Target, the phosphate regulon transcriptional regulatory protein PhoB from Nitrospira sp. (possibly a single domain): MDLTCHEVLVNGHAVDLTPREFQILKQFLESPRRVFSRQEMFNRVWGEGYALEEHALDVHIHSLRQKIEQNPASPTCLLTVRGVGYKLRG

Starting design, a 67-residue minibinder: PNLHRRERWERIRIPRGSRIIRISRSGYVIVRDPRGNFYLIIMQRPILEVRRRRIGNNTYLYIRVRQ

Predicted starting complex, target first:
């Protein structure tokens, strides 16, 4: 399913996501409950050929959590699967 | 009042004619307006119930969340 998201609201208030944050979130929403490895998510959002920057995903996940989680240090929506990657709880 | 409840209703305005596409109990709702645009609504709390109501010319989601 190809999801084109027009707006993101957090508790009813519009939240500005960067283009990268939005693209990452879109990947999760199109495959709910799927665990994406860092490399897999990075390739889907940045395209192949930039594997050396996959830690940039961790920075964007952190930024997303700051915007969408009530307590970013204890996320309930955007989860880390230790040793594997990240997923959106479905 | 509500001393024993850890729940509340939130009212969120959505485009007229929007339909609910997905409700995630972990805390988000996706709606689609008649033009095909999707709106992602994140509540940051578990969602217990979602109701769609039309009031006058406006359409609202009422979302019951656990605090």
């Amino acid at each position: 399913m190809d999801l084109t998201c027009h707006e993101v609201l957090v508790n009813g208030h519009a939240v500005d996501l960067t283009p990268r944050e939005f693209q990452i979130l879109k990947q999760f929403l199109e495959s709910p409950r799927r665990v994406f490895s860092r490399q897999e998510m990075f390739n889907r959002v940045w395209g192949e050929g930039y594997a050396l920057e996959e830690h940039a995903l961790d920075v964007h996940i952190h930024s997303l959590r700051q915007k969408i989680e009530q307590n970013p240090a204890s996320p309930t929506c955007l989860l880390t699967v230790r040793g594997v990657g990240y997923k959106l709880r479905g | 009042p509500n001393l024993h409840r850890r729940e509340r209703w939130e009212r969120i305005r959505i485009p007229r004619g929007s339909r609910i596409i997905r409700i995630s109990r972990s805390g988000y709702v996706i709606v689609r307006d008649p033009r095909g645009n999707f709106y992602l609504i994140i509540m940051q709390r578990p969602i217990l119930e979602v109701r769609r109501r039309r009031i006058g010319n406006n359409t609202y989601l009422y979302i019951r969340v656990r605090q």

The site centers on an exposed β-strand edge of the target. The binder's fourth strand pairs with it through backbone hydrogen bonds from Leu40 and Ile42 to target Glu7, Leu9 and Asn11. Binder side chains reach an adjoining hydrophobic surface formed by Val8, Val10, Leu25, Leu29, Ile68 and Leu88. All structures and outcomes here are model predictions, not experimental measurements. Each variant is made from and compared with the template, the best design at that point.

## Variant 1: I12H/M43H

In the model, I12H/M43H appears to compromise binding. Binder Ile12 and Met43 lie against target Gly12 and Asn11, just past the paired strand. Histidine is more polar and may suit these contacts less well, but the variant cannot be placed reliably on the target, so the cause is uncertain.

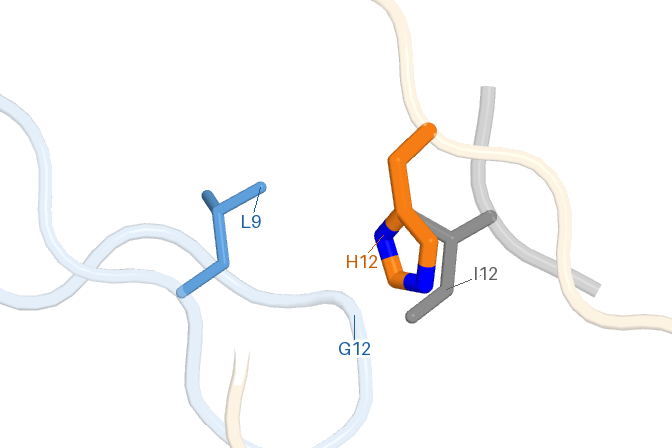
I12H near target Leu9 and Gly12, with the old side chain in gray, the new one in orange and target residues in blue. Throughout, dashed lines are the polar contacts of just the one model drawn; the description keeps to bonds found in a majority of the models.

## Variant 2: S26Y/Q44D

With S26Y/Q44D, the binder is predicted to underperform the template. Binder Ser26 hydrogen-bonds to the backbone of target Arg89, while binder Gln44 bonds to Asn11 and the backbone of Ile68 and Glu69. No dependable complex emerges. Tyrosine may crowd the first site, and aspartate would bring a negative charge near target Glu69.

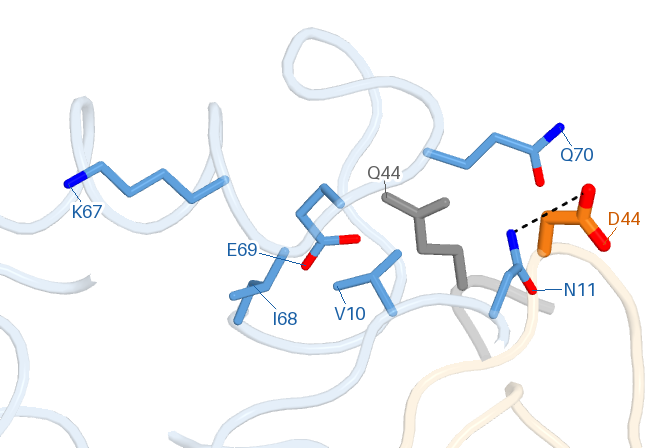
Q44D among target Val10, Asn11, Ile68, Glu69 and Gln70.

## Variant 3: Y28V/Q44P

Variant Y28V/Q44P is predicted to be affinity-lowering. It removes the binder ring that touches target Leu29 and Leu88, along with the hydrogen-bonding amide of Gln44. Proline also constrains the loop. The binding mode is unresolved, and the two effects cannot be separated.

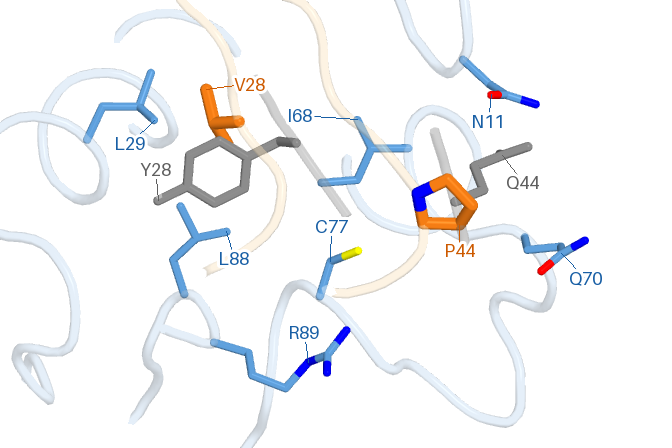
Q44P and Y28V with target Asn11, Leu29, Ile68, Gln70 and Leu88.

## Variant 4: R22Q/Q44N

R22Q/Q44N appears to weaken modelled binding. Binder Arg22 donates a hydrogen bond to the backbone of target Leu29. Both replacements can still hydrogen-bond but are shorter, so lost reach is plausible, although there is no trustworthy structure to confirm it.

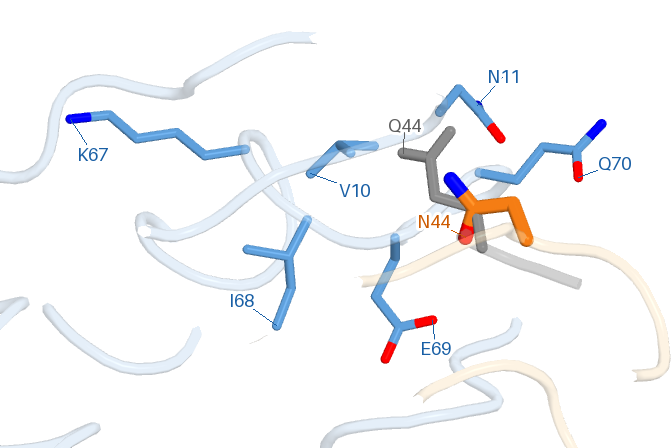
Q44N beside target Val10, Asn11, Ile68, Glu69 and Gln70.

## Variant 5: L40Y/I42L

The L40Y/I42L binder far outperforms the template in the prediction. Binder Tyr40 keeps the contacts with target Val8 and Leu29, gives up Leu25 and reaches His6 and Phe22. Binder Leu42 takes up Leu25 and Leu29 while retaining Val10 and Ile68. The binder shifts, and its Phe38 extends the strand pairing to target Cys5. Together the new side chains seem to cover the hydrophobic surface more fully, and this variant becomes the template.

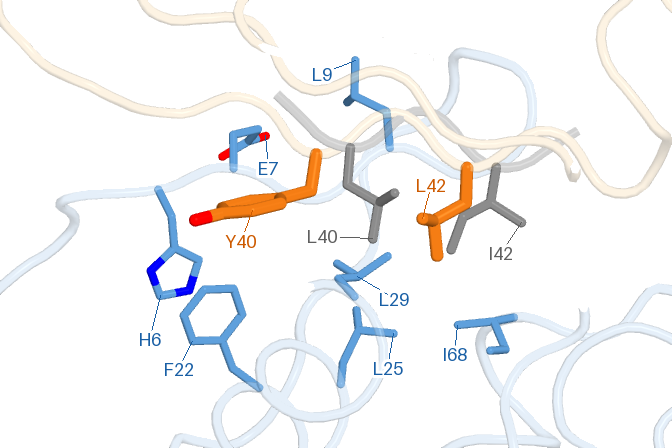
L40Y and I42L against target His6, Phe22, Leu25, Leu29 and Ile68.

## Variant 6: Y28R/Y40F

Variant Y28R/Y40F is predicted to be strongly affinity-lowering, and its position on the target is uncertain. Binder Arg28 would put a charge beside target Leu29 and Leu88, while Phe40 keeps the ring but lacks the hydroxyl. The charge is the more drastic chemical change, though either could be responsible.

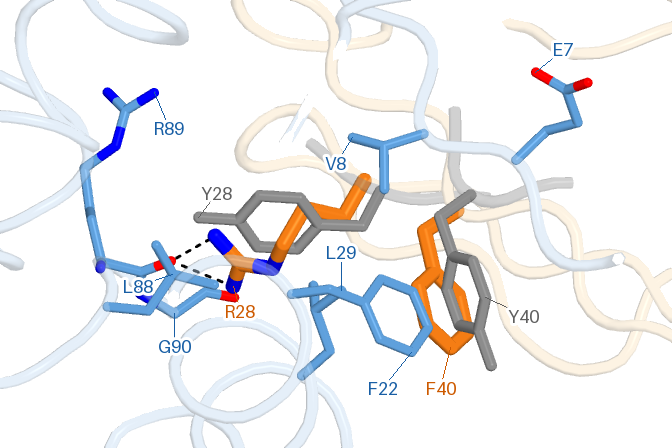
Y40F and Y28R near target Val8, Phe22, Leu29 and Leu88.

## Variant 7: F38R/R53V

Computationally, F38R/R53V appears to be neutral. Binder Arg38 makes the same backbone bonds to target Cys5 and Glu7 as phenylalanine, suggesting that the ring is dispensable. Binder position 53 has no persistent target contact in either form. A new hydrogen bond from binder Arg45 to target Gln70 brings no clear benefit, and the template is retained.

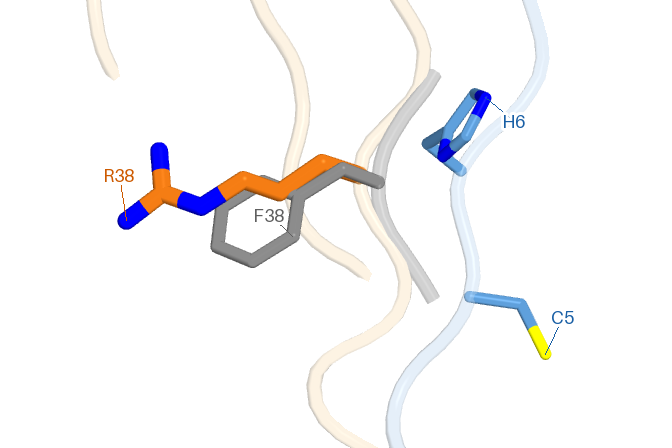
F38R alongside target Cys5 and His6.

## Variant 8: I12K/F38T

With I12K/F38T, the binder is expected to fall far below the template. Binder Thr38 preserves the strand pairing. Lys12 touches target Leu9 in place of Gly12, and binder Met43 loses Asn11. This may reflect a poor fit for a polar residue at position 12, but such modest changes do not fully explain the drop.

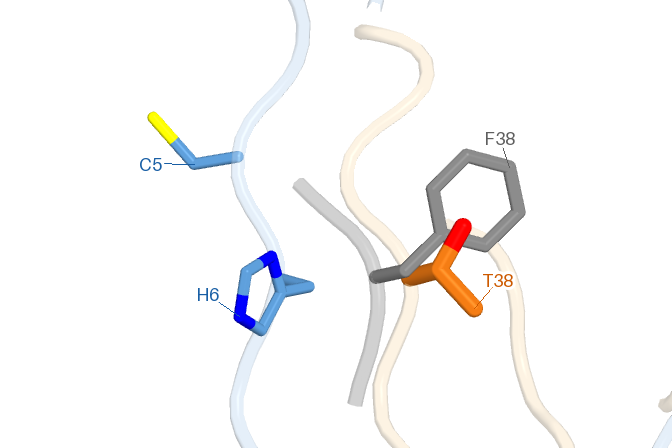
F38T alongside target Cys5 and His6.

## Variant 9: Q44F/P46F

Variant Q44F/P46F is modelled as affinity-lowering. Binder Phe44 rests against target Val10, Ile68, Glu69 and Cys77, but the hydrogen bonds to Asn11 and Ile68 are gone. Phe46 loses the proline's marginal contact with target Arg89. Added hydrophobic bulk apparently does not make up for the polar interactions.

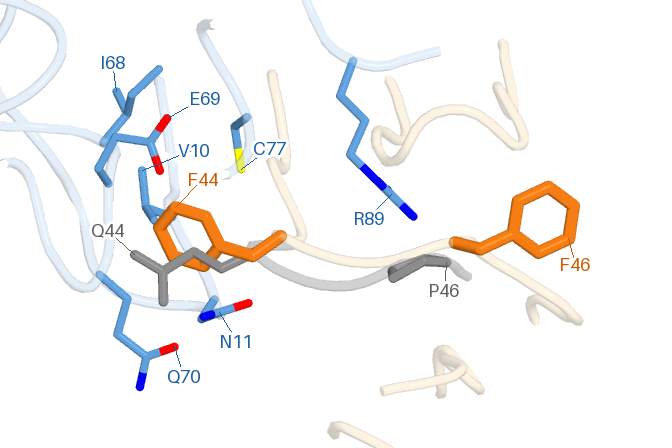
Q44F and P46F with target Val10, Asn11, Ile68, Glu69, Cys77 and Arg89.

## Variant 10: N37G/L42M

N37G/L42M appears to leave predicted binding about the same. Binder position 37 only grazes the target near Cys5, before and after. Met42 keeps the strand pairing and the contacts with target Val10, Leu25 and Ile68, losing Leu29. A flexible hydrophobic chain seems able to stand in for leucine, but the template is not replaced.

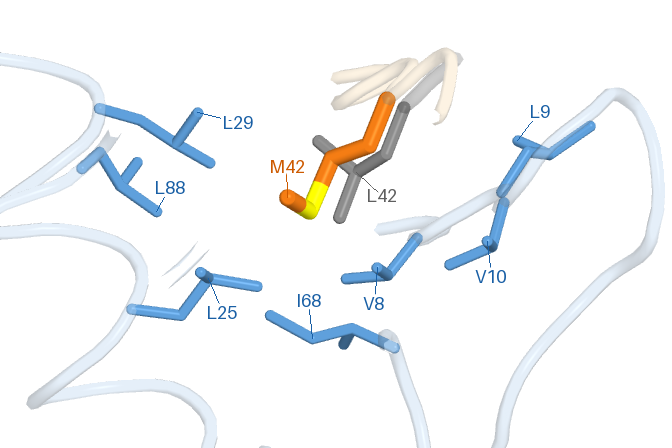
L42M near target Val10, Leu25, Leu29 and Ile68.

## Variant 11: S26T/Y40N

The S26T/Y40N binder is predicted to underperform the template by a wide margin. Binder Asn40 hydrogen-bonds to target His6 and Glu7 and still touches Leu29, but no longer covers Val8 or Phe22. Thr26 touches target Arg89 without the serine's hydrogen bonds. Both losses may contribute, and the new polar contacts evidently do not offset them.

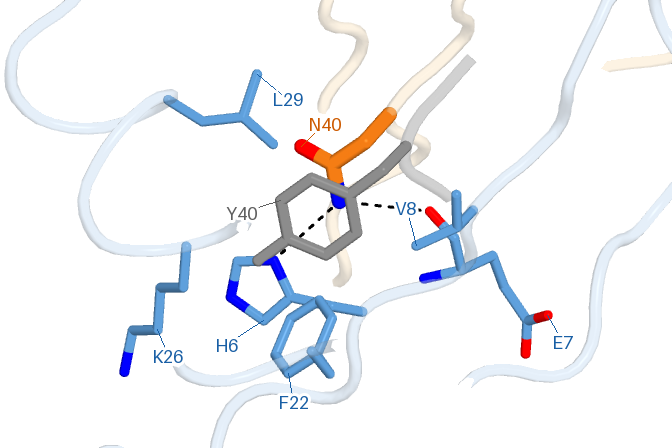
Y40N among target His6, Glu7, Val8, Phe22 and Leu29.

## Variant 12: E10V/Y39W

Variant E10V/Y39W is predicted to be affinity-enhancing. Binder Trp39 spans target Glu7 and Leu9, whereas tyrosine reaches only Glu7, and binder Ile41 loses its Leu9 contact. The binder's new Val10 brushes target Asn11 and Gly12, where glutamate makes no lasting contact. The broader ring is a plausible source of the gain, though removing the charge may also help. Both substitutions are carried forward.

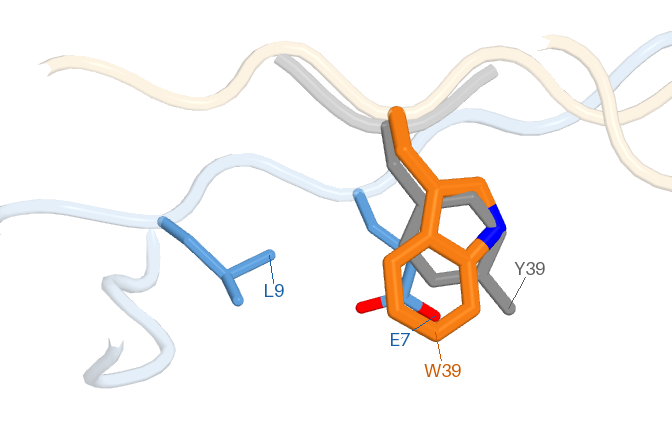
Y39W over target Glu7 and Leu9.

## Variant 13: L42V/Q44I

In the model, L42V/Q44I appears to compromise binding severely. Binder Val42 keeps the strand pairing but touches target Val10 in place of Leu25 and Ile68, suggesting that it is too short. Ile44 retains a backbone bond to target Asn11 but cannot make the amide's bonds to Asn11 and Ile68. Binder Arg22 also loses its bond to Leu29.

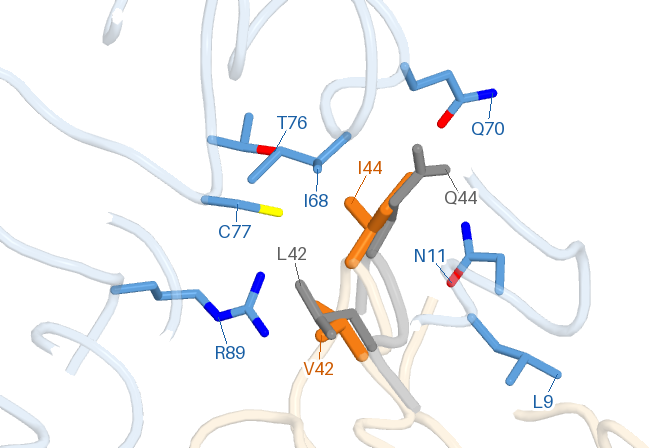
Q44I and L42V with target Leu9, Asn11, Ile68, Gln70 and Cys77.

## Variant 14: R22K/Q44M

With R22K/Q44M, the binder is computed to underperform the template. Binder Lys22 keeps the charge but not the hydrogen bond to target Leu29. Met44 lies against target Ile68 and Cys77 and makes a backbone bond to Arg89, but loses the bonds to Asn11 and Ile68. Similar charge or length seems insufficient without the original hydrogen-bonding groups.

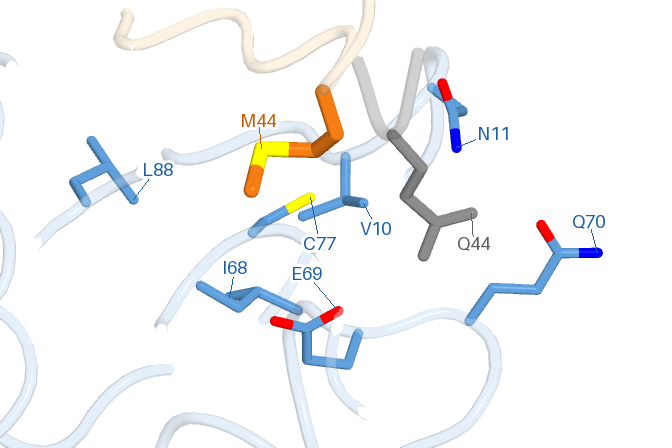
Q44M near target Val10, Asn11, Ile68, Gln70 and Cys77.

## Variant 15: Y28V

Variant Y28V is modelled as affinity-enhancing. Binder Val28 keeps target Leu29 but gives up Leu88 and a hydrogen bond to Arg89, and binder Leu42 loses Leu25. In exchange, binder Arg22 bonds to the backbone of target Glu30, Ser26 gains a backbone bond to Arg89, and Tyr40 reaches Lys26. The smaller side chain may let its neighbors settle more favorably. This points to Q44P as the likelier problem in variant 3, although the template there is different. Y28V is kept.

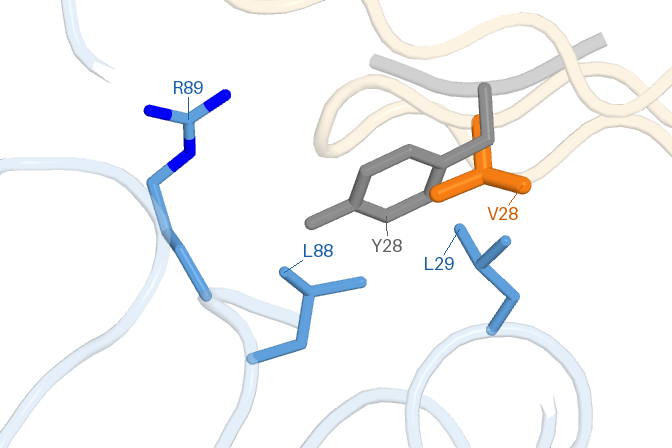
Y28V beside target Leu29, Leu88 and Arg89.

## Variant 16: R22V/L42F

R22V/L42F appears to reduce predicted binding sharply. Binder Val22 cannot make the hydrogen bonds to target Leu29 and Glu30. Phe42 adds target Val10 and Cys77 to its Ile68 contact, but binder Gln44 loses Cys77, Tyr40 loses Lys26, and Asn37 loses its bond to Cys5. The missing arginine, crowding by the ring, or both may be responsible.

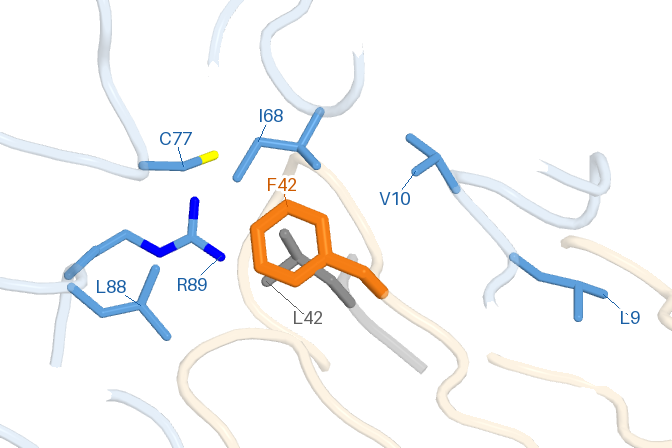
L42F among target Val10, Ile68, Cys77 and Leu88.

## Final design

The best design is variant 15, which carries E10V/Y28V/Y39W/L40Y/I42L. It is predicted to bind far better than the starting design, with a confidently modelled interface.

Final sequence: PNLHRRERWVRIRIPRGSRIIRISRSGVVIVRDPRGNFWYILMQRPILEVRRRRIGNNTYLYIRVRQ

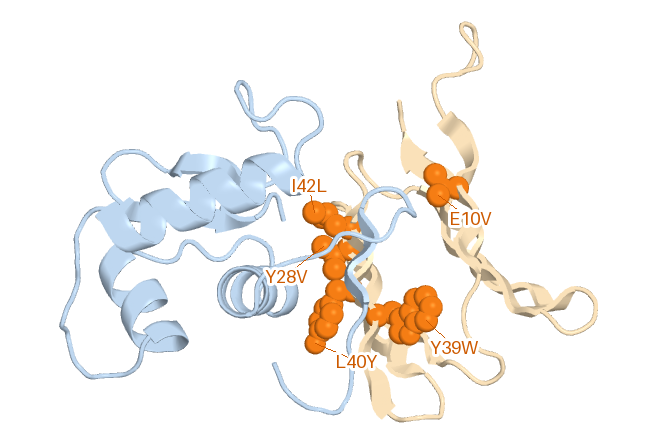
The final complex, with the target in pale blue, the binder in pale orange and the side chains that differ from the start as orange spheres.

## What the target wants from a binder

The predictions favor a binder strand paired with target Glu7, Leu9 and Asn11, with side chains that cover the adjoining hydrophobic surface. They favor tyrosine at binder position 40, against target His6, Phe22, Lys26 and Leu29, and leucine or methionine at 42, against Ile68. Tryptophan at 39 suits target Glu7 and Leu9, a compact valine at 28 suits Leu29, and isoleucine at 12 suits Leu9 and Gly12. Position 38 contributes mainly through its backbone and accepts arginine.

Around this core, the predictions favor polar groups of the right length and shape: binder Arg22 for the backbone of target Leu29 and Glu30, Ser26 for that of Arg89, and Gln44 for Asn11 and Ile68. Every variant that replaces one of these fares worse. Also disfavored are polar residues at 12, arginine at 28, asparagine or phenylalanine at 40, and valine or phenylalanine at 42. These preferences are provisional, because only Y28V is tested on its own.